Side-chain changes in a minibinder against a Spy/CpxP family chaperone

The site on this target, a Spy/CpxP family protein refolding chaperone from Xanthobacteraceae, is a largely helical surface where alanines lie among larger nonpolar residues and arginines. A binder has to cover the small methyl groups while accommodating their bulky or charged neighbours. All structures and binding outcomes here are computational estimates, and none has been measured.

Target sequence: MFAQGQQQQQAQDQSDQEKEASPSDKAAFLNARIAALKAVLALTPDQEKLWGPFETAIRDAAKQSQERAQTMHTAPEPNTVFELLDSVADHEIARAQALKKFVAAAQPLVASLTPEQKRRVPTFLGIGESDHGPSSGDLWIFEEEEE

Starting binder, 94 residues: NELEELLEELLEIFKKYDPKYDELADAFAAYFEPESNGEGYDTETFKKFYEKYKGNIFVKFIFKIIKRLIKVGVPPELIIKVVKKVIKAYEESQ

The two are predicted to dock like this:
């Protein structure tokens, strides 16, 4: 049954082929998205000293998002709806934990931002879409899809 | 290289519409909403640029960056500077 897990991954990859993004392209796009966020914030020299840990937090969150996606692609198919619900809950818990970790690590830089700088952050994280709840979907900065 | 050519073409487009950059956002809105009429703007220039690069996933990514910059109200001069930094970061990652 390992072939079915690989077939699901291959089917997902085929569905994404129209975007033509390779794994190395995805890493370069992450670097580009991080550079865009930094540039739009226009950090002062004092704020620049706080950027490194913030960037690390973004990269850690993106890595954890990639690991969750990989786990989903390689996981055996659930036998019952209750096994499916348990797996969904595990993924939601892991995502929520990764987000709280990011928020905590981001706090020193965020606390230093002016109101004008803070106004620009949600758009470049990908928050503020049609769902008004927090963590209401993919976060663009972490290589999650959708604006 | 190809990415510098892209940047030079974008700069030429912005220069062509150089009325204080207030129209930069309108020009890109017309590009993404092709119903626009050419009301003082040369949409054929944007169409030619799109046709030349539309199969390139990095060009699509650059337009998404520019769209976000316009949405948050970044002045056109700064859009160019941000795009240059984005391209540099992408190239250094290859």
């Amino acid at each position: 049954m390992f072939a079915q897990g690989q077939q699901q991954q291959q089917a997902q990859d085929q569905s994404d082929q129209e975007k033509e993004a390779s794994p190395s392209d995805k890493a370069a796009f992450l670097n580009a998205r991080i550079a865009a966020l930094k540039a739009v914030l226009a950090l002062t020299p004092d704020q620049e000293k706080l950027w490194g840990p913030f960037e690390t937090a973004i990269r850690d969150a993106a890595k954890q998002s990639q690991e969750r996606a990989q786990t989903m692609h390689t996981a055996p198919e659930p036998n019952t709806v209750f096994e499916l619900l348990d797996s969904v809950a595990d993924h939601e818990i892991a995502r929520a934990q990764a987000l709280k970790k990011f928020v905590a690590a981001a706090q020193p830089l965020v606390a230093s931002l002016t109101p004008e700088q803070k106004r620009r952050v949600p758009t470049f994280l990908g928050i503020g879409e049609s769902d008004h709840g927090p963590s209401s979907g993919d976060l663009w900065i972490f290589e999650e899809e959708e604006e | 290289n190809e990415l510098e050519e892209l940047l030079e073409e974008l700069l030429e487009i912005f220069k062509k519409y150089d009325p204080k950059y207030d129209e930069l956002a309108d020009a890109f809105a017309a590009y993404f909403e092709p119903e626009s009429n050419g009301e003082g703007y040369d949409t054929e220039t944007f169409k030619k640029f799109y046709e030349k690069y539309k199969g390139n996933i990095f060009v699509k990514f650059i337009f998404k960056i520019i769209k976000r910059l316009i949405k948050v109200g970044v002045p056109p001069e700064l859009i160019i500077k941000v795009v240059k930094k984005v391209i540099k970061a992408y190239e250094e990652s290859q």

The first design makes the changes I65Y and V86W. Binder Ile65, on helix 4, rests against target Trp140, and binder Val86, on helix 5, against target Ala36. The pair is predicted to weaken binding, so the start remains the running best. No reliable pose emerges, possibly because two large rings crowd the interface.

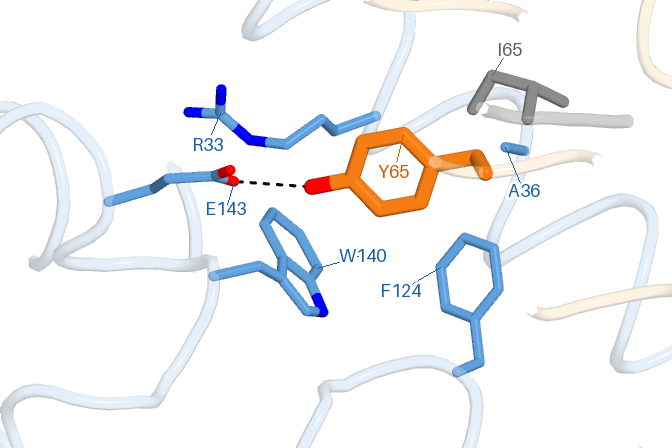
I65Y with target Arg33, Ala36, Phe124 and Trp140; in close-ups the old side chain is gray, the new one orange and target residues blue. The close-ups each come from a single predicted structure, whose polar contacts are dashed; some don't hold up in repeat predictions, and the text doesn't count them.

The next design combines F61T and K85G. Binder Phe61, on helix 4, contacts target Phe29, Ala32, Arg33 and Trp140, while binder Lys85, on helix 5, grazes target Ala35 and Ala39. The modelled interface deteriorates, and the binder's placement becomes uncertain. Losing the ring or putting flexible glycine in a helix could be responsible.

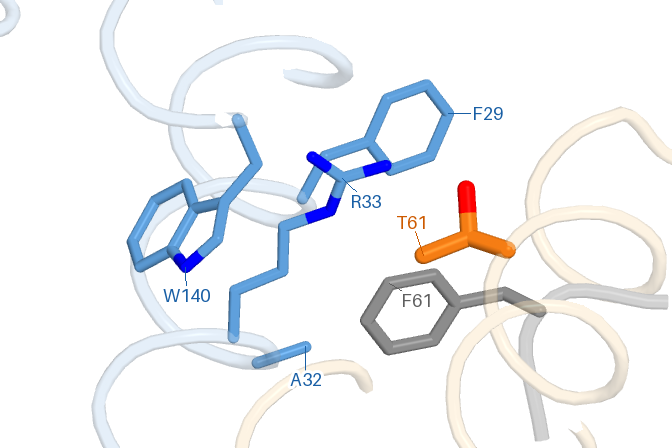
F61T with target Phe29, Ala32, Arg33 and Trp140.

I57A and V86A shorten binder Ile57, which meets target Lys19, Ala21 and Phe29 from helix 4, and binder Val86, opposite target Ala36. The modelled interface improves greatly, and this becomes the running best. Binder Ala57 retains target Phe29, and binder Ala86 brushes target Ala32 and Ala36. Binder Phe61, Ile65 and Arg68 leave target Trp140, while binder Ile65 gains target Phe124 and binder Ala89 gains target Asn31. Smaller side chains may let the helices settle better, though neither change is tested alone.

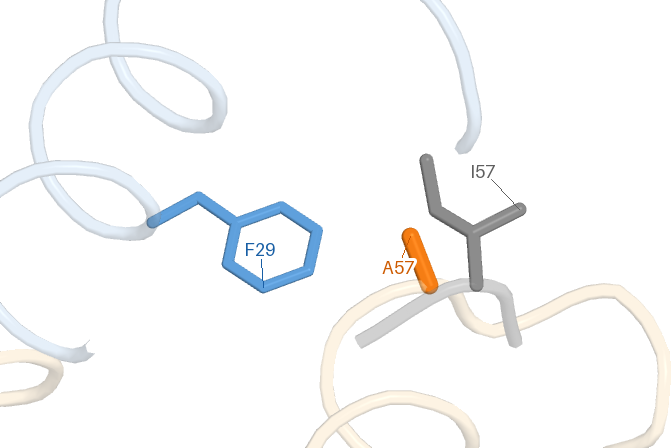
I57A with target Phe29, the old binder laid onto the new pose.

On this background, F61R and Y90F alter binder Phe61, against target Phe29, Ala32 and Arg33, and binder Tyr90, which covers target Ala28, Phe29 and Ala32 from helix 5. Predicted binding weakens sharply, with no dependable pose. A positive charge beside target Arg33 may be unfavourable, although the lost tyrosine hydroxyl could also matter.

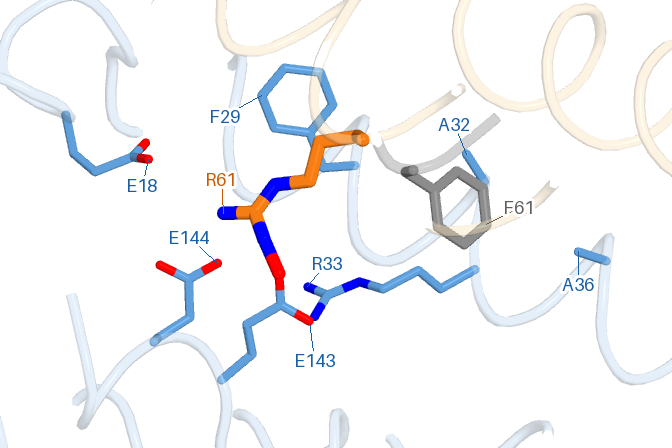
F61R with target Phe29, Ala32, Arg33 and Ala36.

V82L and A86G both fall on helix 5, where binder Val82 sits against target Ala36, Ala39 and Val40, and binder Ala86 lightly touches target Ala32 and Ala36. The modelled interface deteriorates greatly, and the binder cannot be placed with confidence. Leucine may be too long here, and glycine may loosen the helix.

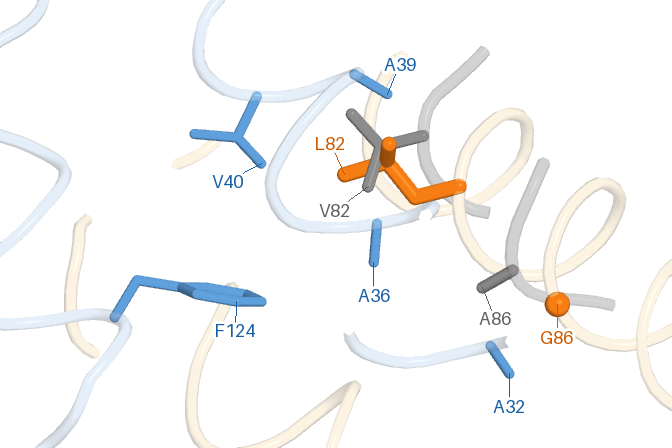
V82L and A86G with target Ala32, Ala36, Ala39 and Val40.

Another design pairs F58L with V82I. Binder Phe58, on helix 4, touches target Ala32, and binder Val82 meets target Ala36, Ala39 and Val40. Binding is predicted to weaken considerably. Binder Ile82 keeps those partners and binder Leu58 grazes target Phe29, but the pose shifts. Helix 4 gains contacts with target Trp140 and Arg120, loses others with target Phe124 and Val40, and gives up a backbone hydrogen bond to target Arg119. The extra bulk at binder position 82 may displace the helices.

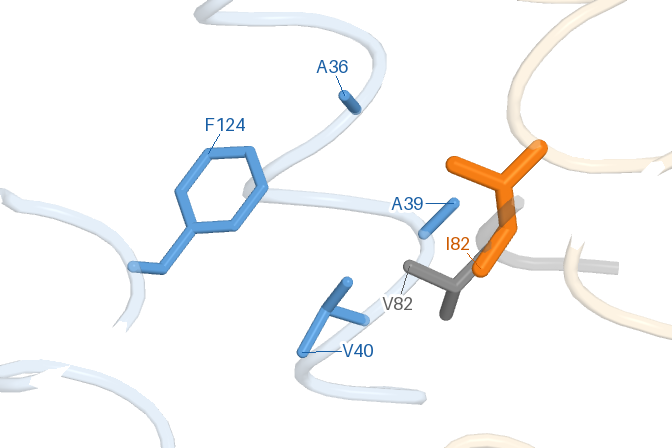
V82I with target Ala36, Ala39, Val40 and Phe124.

L78I and A86L replace binder Leu78, on helix 5 against target Val40, and binder Ala86, just reaching target Ala32 and Ala36. A large deterioration of the modelled interface follows, leaving no reliable pose. Leucine at binder position 86 plausibly overfills the space, as tryptophan may have done.

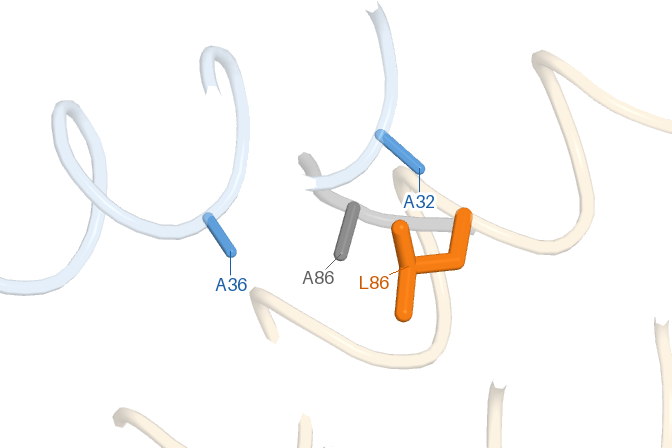
A86L with target Ala32 and Ala36.

A57W and F61Y change binder Ala57 and Phe61, which share target Phe29, the latter also touching target Ala32 and Arg33. The design is predicted to weaken binding. Binder Trp57 adds target Lys19, but binder Tyr61 lacks the contact with target Ala32, and binder Ile65 loses target Phe124. The added hydroxyl or the bulky indole may disturb the seating of helix 4.

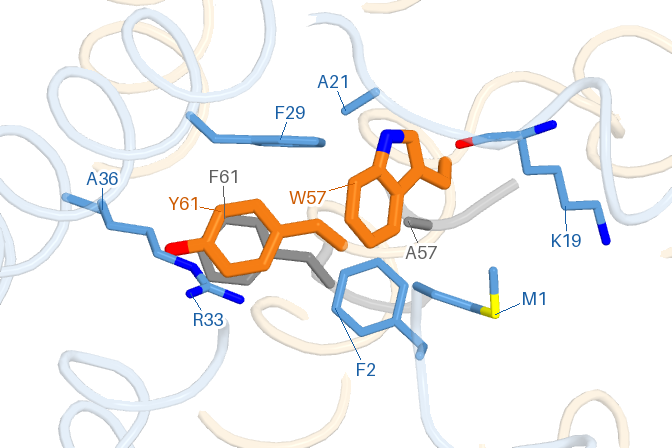
F61Y and A57W with target Lys19, Phe29 and Arg33.

F58L and F61T exchange binder Phe58, on target Ala32, and binder Phe61, on target Phe29, Ala32 and Arg33. The modelled interface deteriorates severely, and no trustworthy pose remains. Every replacement of binder Phe61 accompanies a loss, suggesting that its plain ring suits this patch, though none is tested alone.

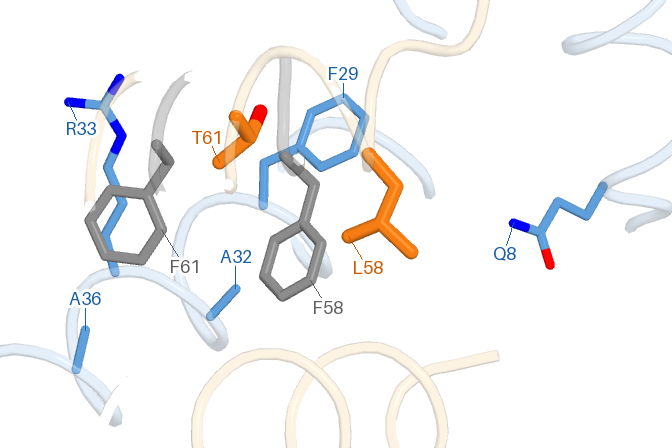
F61T and F58L with target Phe29, Ala32 and Arg33.

V82T and K85A alter binder Val82, against target Ala36, Ala39 and Val40, and binder Lys85, against target Ala39. Together they are predicted to strengthen binding, and both enter the running best. Binder Thr82 keeps target Ala36 and Val40, binder Ala85 meets target Ala35, and binder Val74 gains target Arg120. Threonine preserves valine's size and alanine removes a long charged chain, so the pair may fit the target helix more closely.

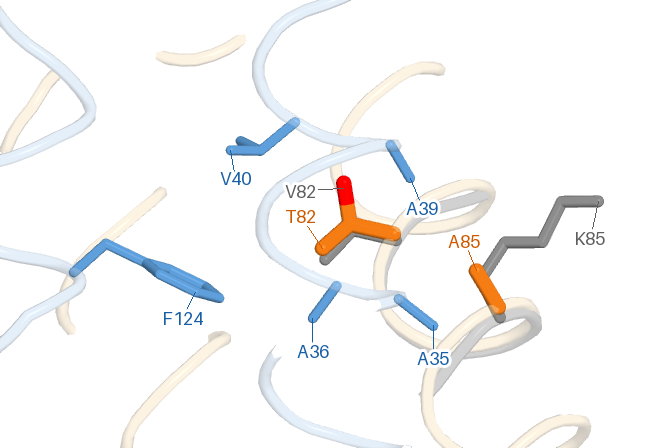
V82T and K85A with target Ala35, Ala36, Ala39 and Val40.

K71L and L78R follow. Binder Lys71, on helix 4, has no persistent target contact, and binder Leu78 touches target Val40. Predicted binding is essentially unchanged, and neither change is kept. Binder Arg78 contacts target Val40 and Ala42 and hydrogen-bonds to the backbone of target Ala39, but repulsion from nearby target Arg120 may cancel the benefit.

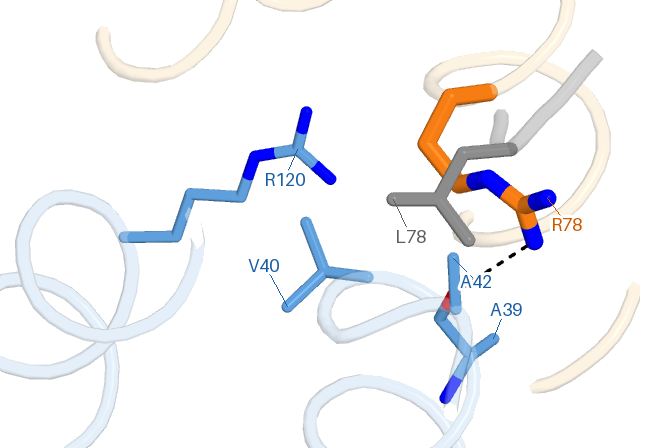
L78R with target Ala39, Val40, Ala42 and Arg120.

V74D and Y90I change binder Val74, a loop residue against target Arg120, and binder Tyr90, over target Ala28, Phe29 and Ala32. The modelled interface deteriorates greatly. Binder Asp74 forms salt bridges with target Arg119 and Arg120, but the pose moves and binder Ile90 misses target Ala28. The new charge pairs may not repay the cost of desolvating aspartate and losing the ring.

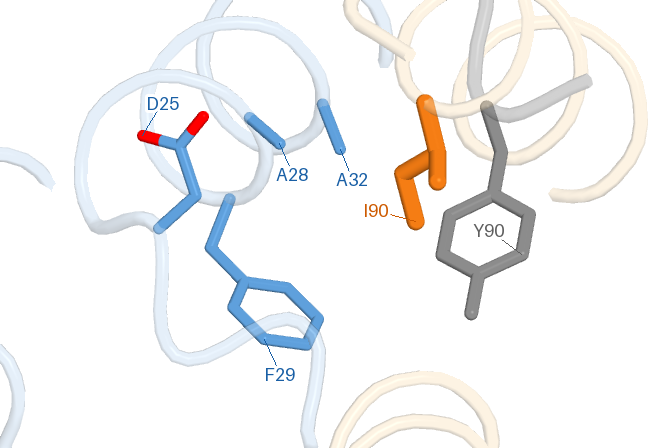
Y90I with target Asp25, Ala28, Phe29 and Ala32.

E2Q and K60R involve binder Glu2, on helix 1, and Lys60, on helix 4, neither in steady contact with the target. The modelled interface holds about level, and the running best stands. The new residues also lack steady contacts, which probably explains the result.

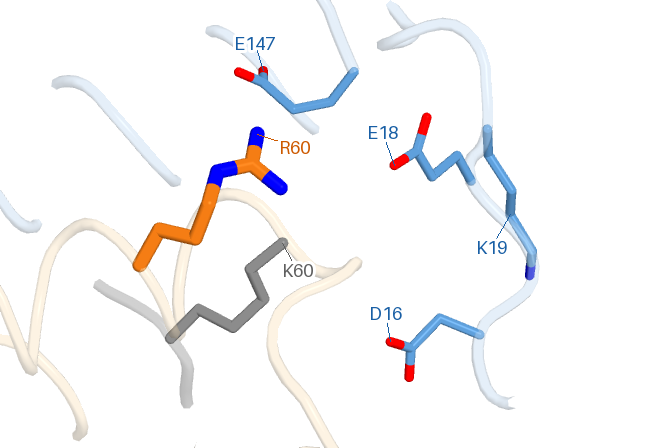
K60R with target Asp16, Glu18, Lys19 and Glu147.

E2Q is then paired with F58L. Binder Glu2 has no regular partner, while binder Phe58 now touches target Phe29 and Ala32. Predicted binding stays about the same, and the changes are not retained. Binder Leu58 only skims those residues, and binder Ala57 loses target Phe29. This ring thus seems dispensable, which points to V82I and F61T in the earlier F58L designs, although their background differs.

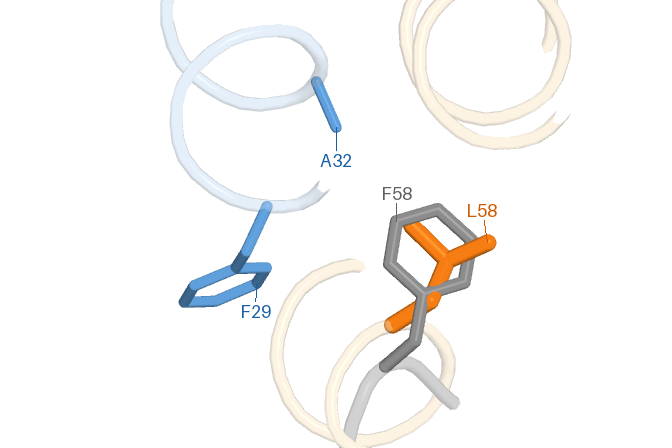
F58L with target Phe29 and Ala32.

A57R and A89L lengthen binder Ala57, beside target Phe29, and binder Ala89, on helix 5 beside target Asn31. Binding is predicted to weaken. Binder Arg57 keeps target Phe29 and forms salt bridges with target Glu143 and Glu144, but approaches target Arg33. Binder Leu89 adds target Ala35, and the pose shifts. Charge repulsion or crowding by leucine may outweigh the added contacts.

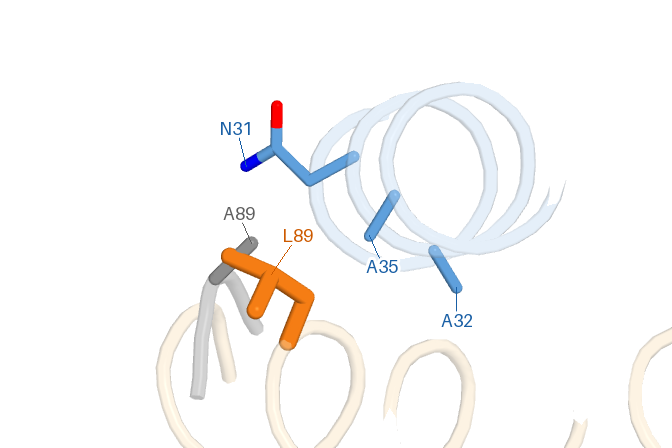
A89L with target Asn31, Ala32 and Ala35.

F49M and A57K replace binder Phe49, on helix 3 without a steady target contact, and binder Ala57, beside target Phe29. The modelled interface improves, and both changes join the running best. Binder Lys57 still touches target Phe29, binder Met49 has no regular partner, and binder Thr82 gains a hydrogen bond to the backbone of target Val40. Contacts at the changed positions do not explain the gain, which may be indirect.

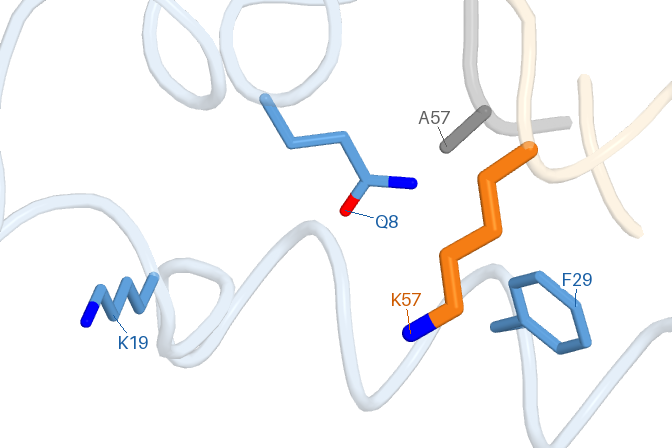
A57K with target Gln8, Lys19 and Phe29.

K57R and L78F alter binder Lys57, on target Phe29, and binder Leu78, on target Val40 and Ala42. The pair is predicted to weaken binding and is not kept. Binder Arg57 retains target Phe29, but binder Phe78 meets target Arg120 in place of leucine's partners. Binder Thr82 loses its packing and hydrogen bond with target Val40, and binder Phe61 loses target Phe29. The larger ring may lever helix 5 away.

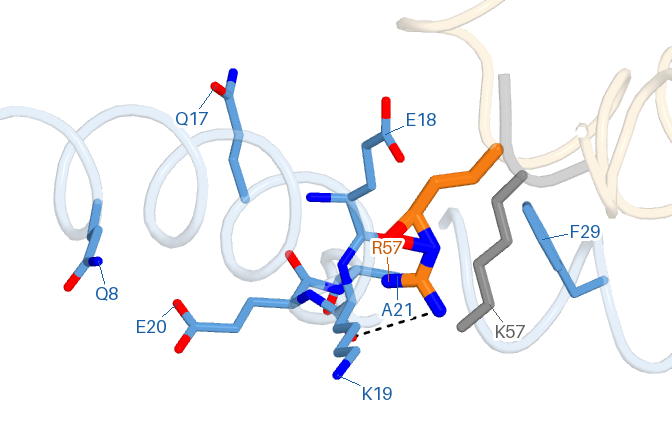
K57R with target Lys19, Ala21 and Phe29.

The best design overall carries F49M, I57K, V82T, K85A and V86A. Its interface is modelled with confidence, and it is predicted to bind far more strongly than the start.

Final sequence: NELEELLEELLEIFKKYDPKYDELADAFAAYFEPESNGEGYDTETFKKMYEKYKGNKFVKFIFKIIKRLIKVGVPPELIIKTVKAAIKAYEESQ

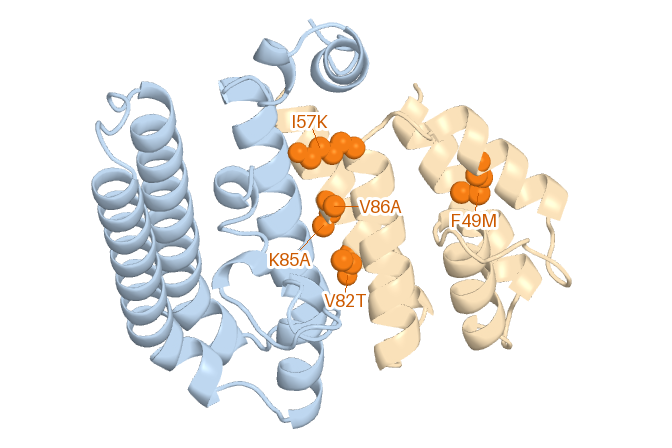
The whole final complex, with the target pale blue, the binder pale orange and side chains that differ from the start as orange spheres.

The predictions favor a binder whose helices 4 and 5 present small side chains to the target's alanines, flanked by larger nonpolar ones. Since changes come in pairs, individual preferences are inferred. Binder positions 85 and 86 suit alanine, facing target Ala35 and Ala32, and binder position 82 suits compact threonine, which can hydrogen-bond to the backbone of target Val40. Binder Phe61 and Tyr90 supply rings around target Phe29, and binder Leu78 covers target Val40. Binder position 57 accepts alanine or lysine, and position 58 tolerates leucine. Further modelled contacts, largely untested, join binder Ile65 and Leu69 to target Phe124, binder Arg68 to target Glu129 by a salt bridge, and binder Ser93 to target Asn31 by a hydrogen bond.

On the binder, the predictions disfavor designs that replace Phe61 or Tyr90, add bulk at positions 82, 86 or 89, put a ring at position 57 or 78, or introduce glycine into helix 5. They also disfavor new salt bridges that come with a displaced fit.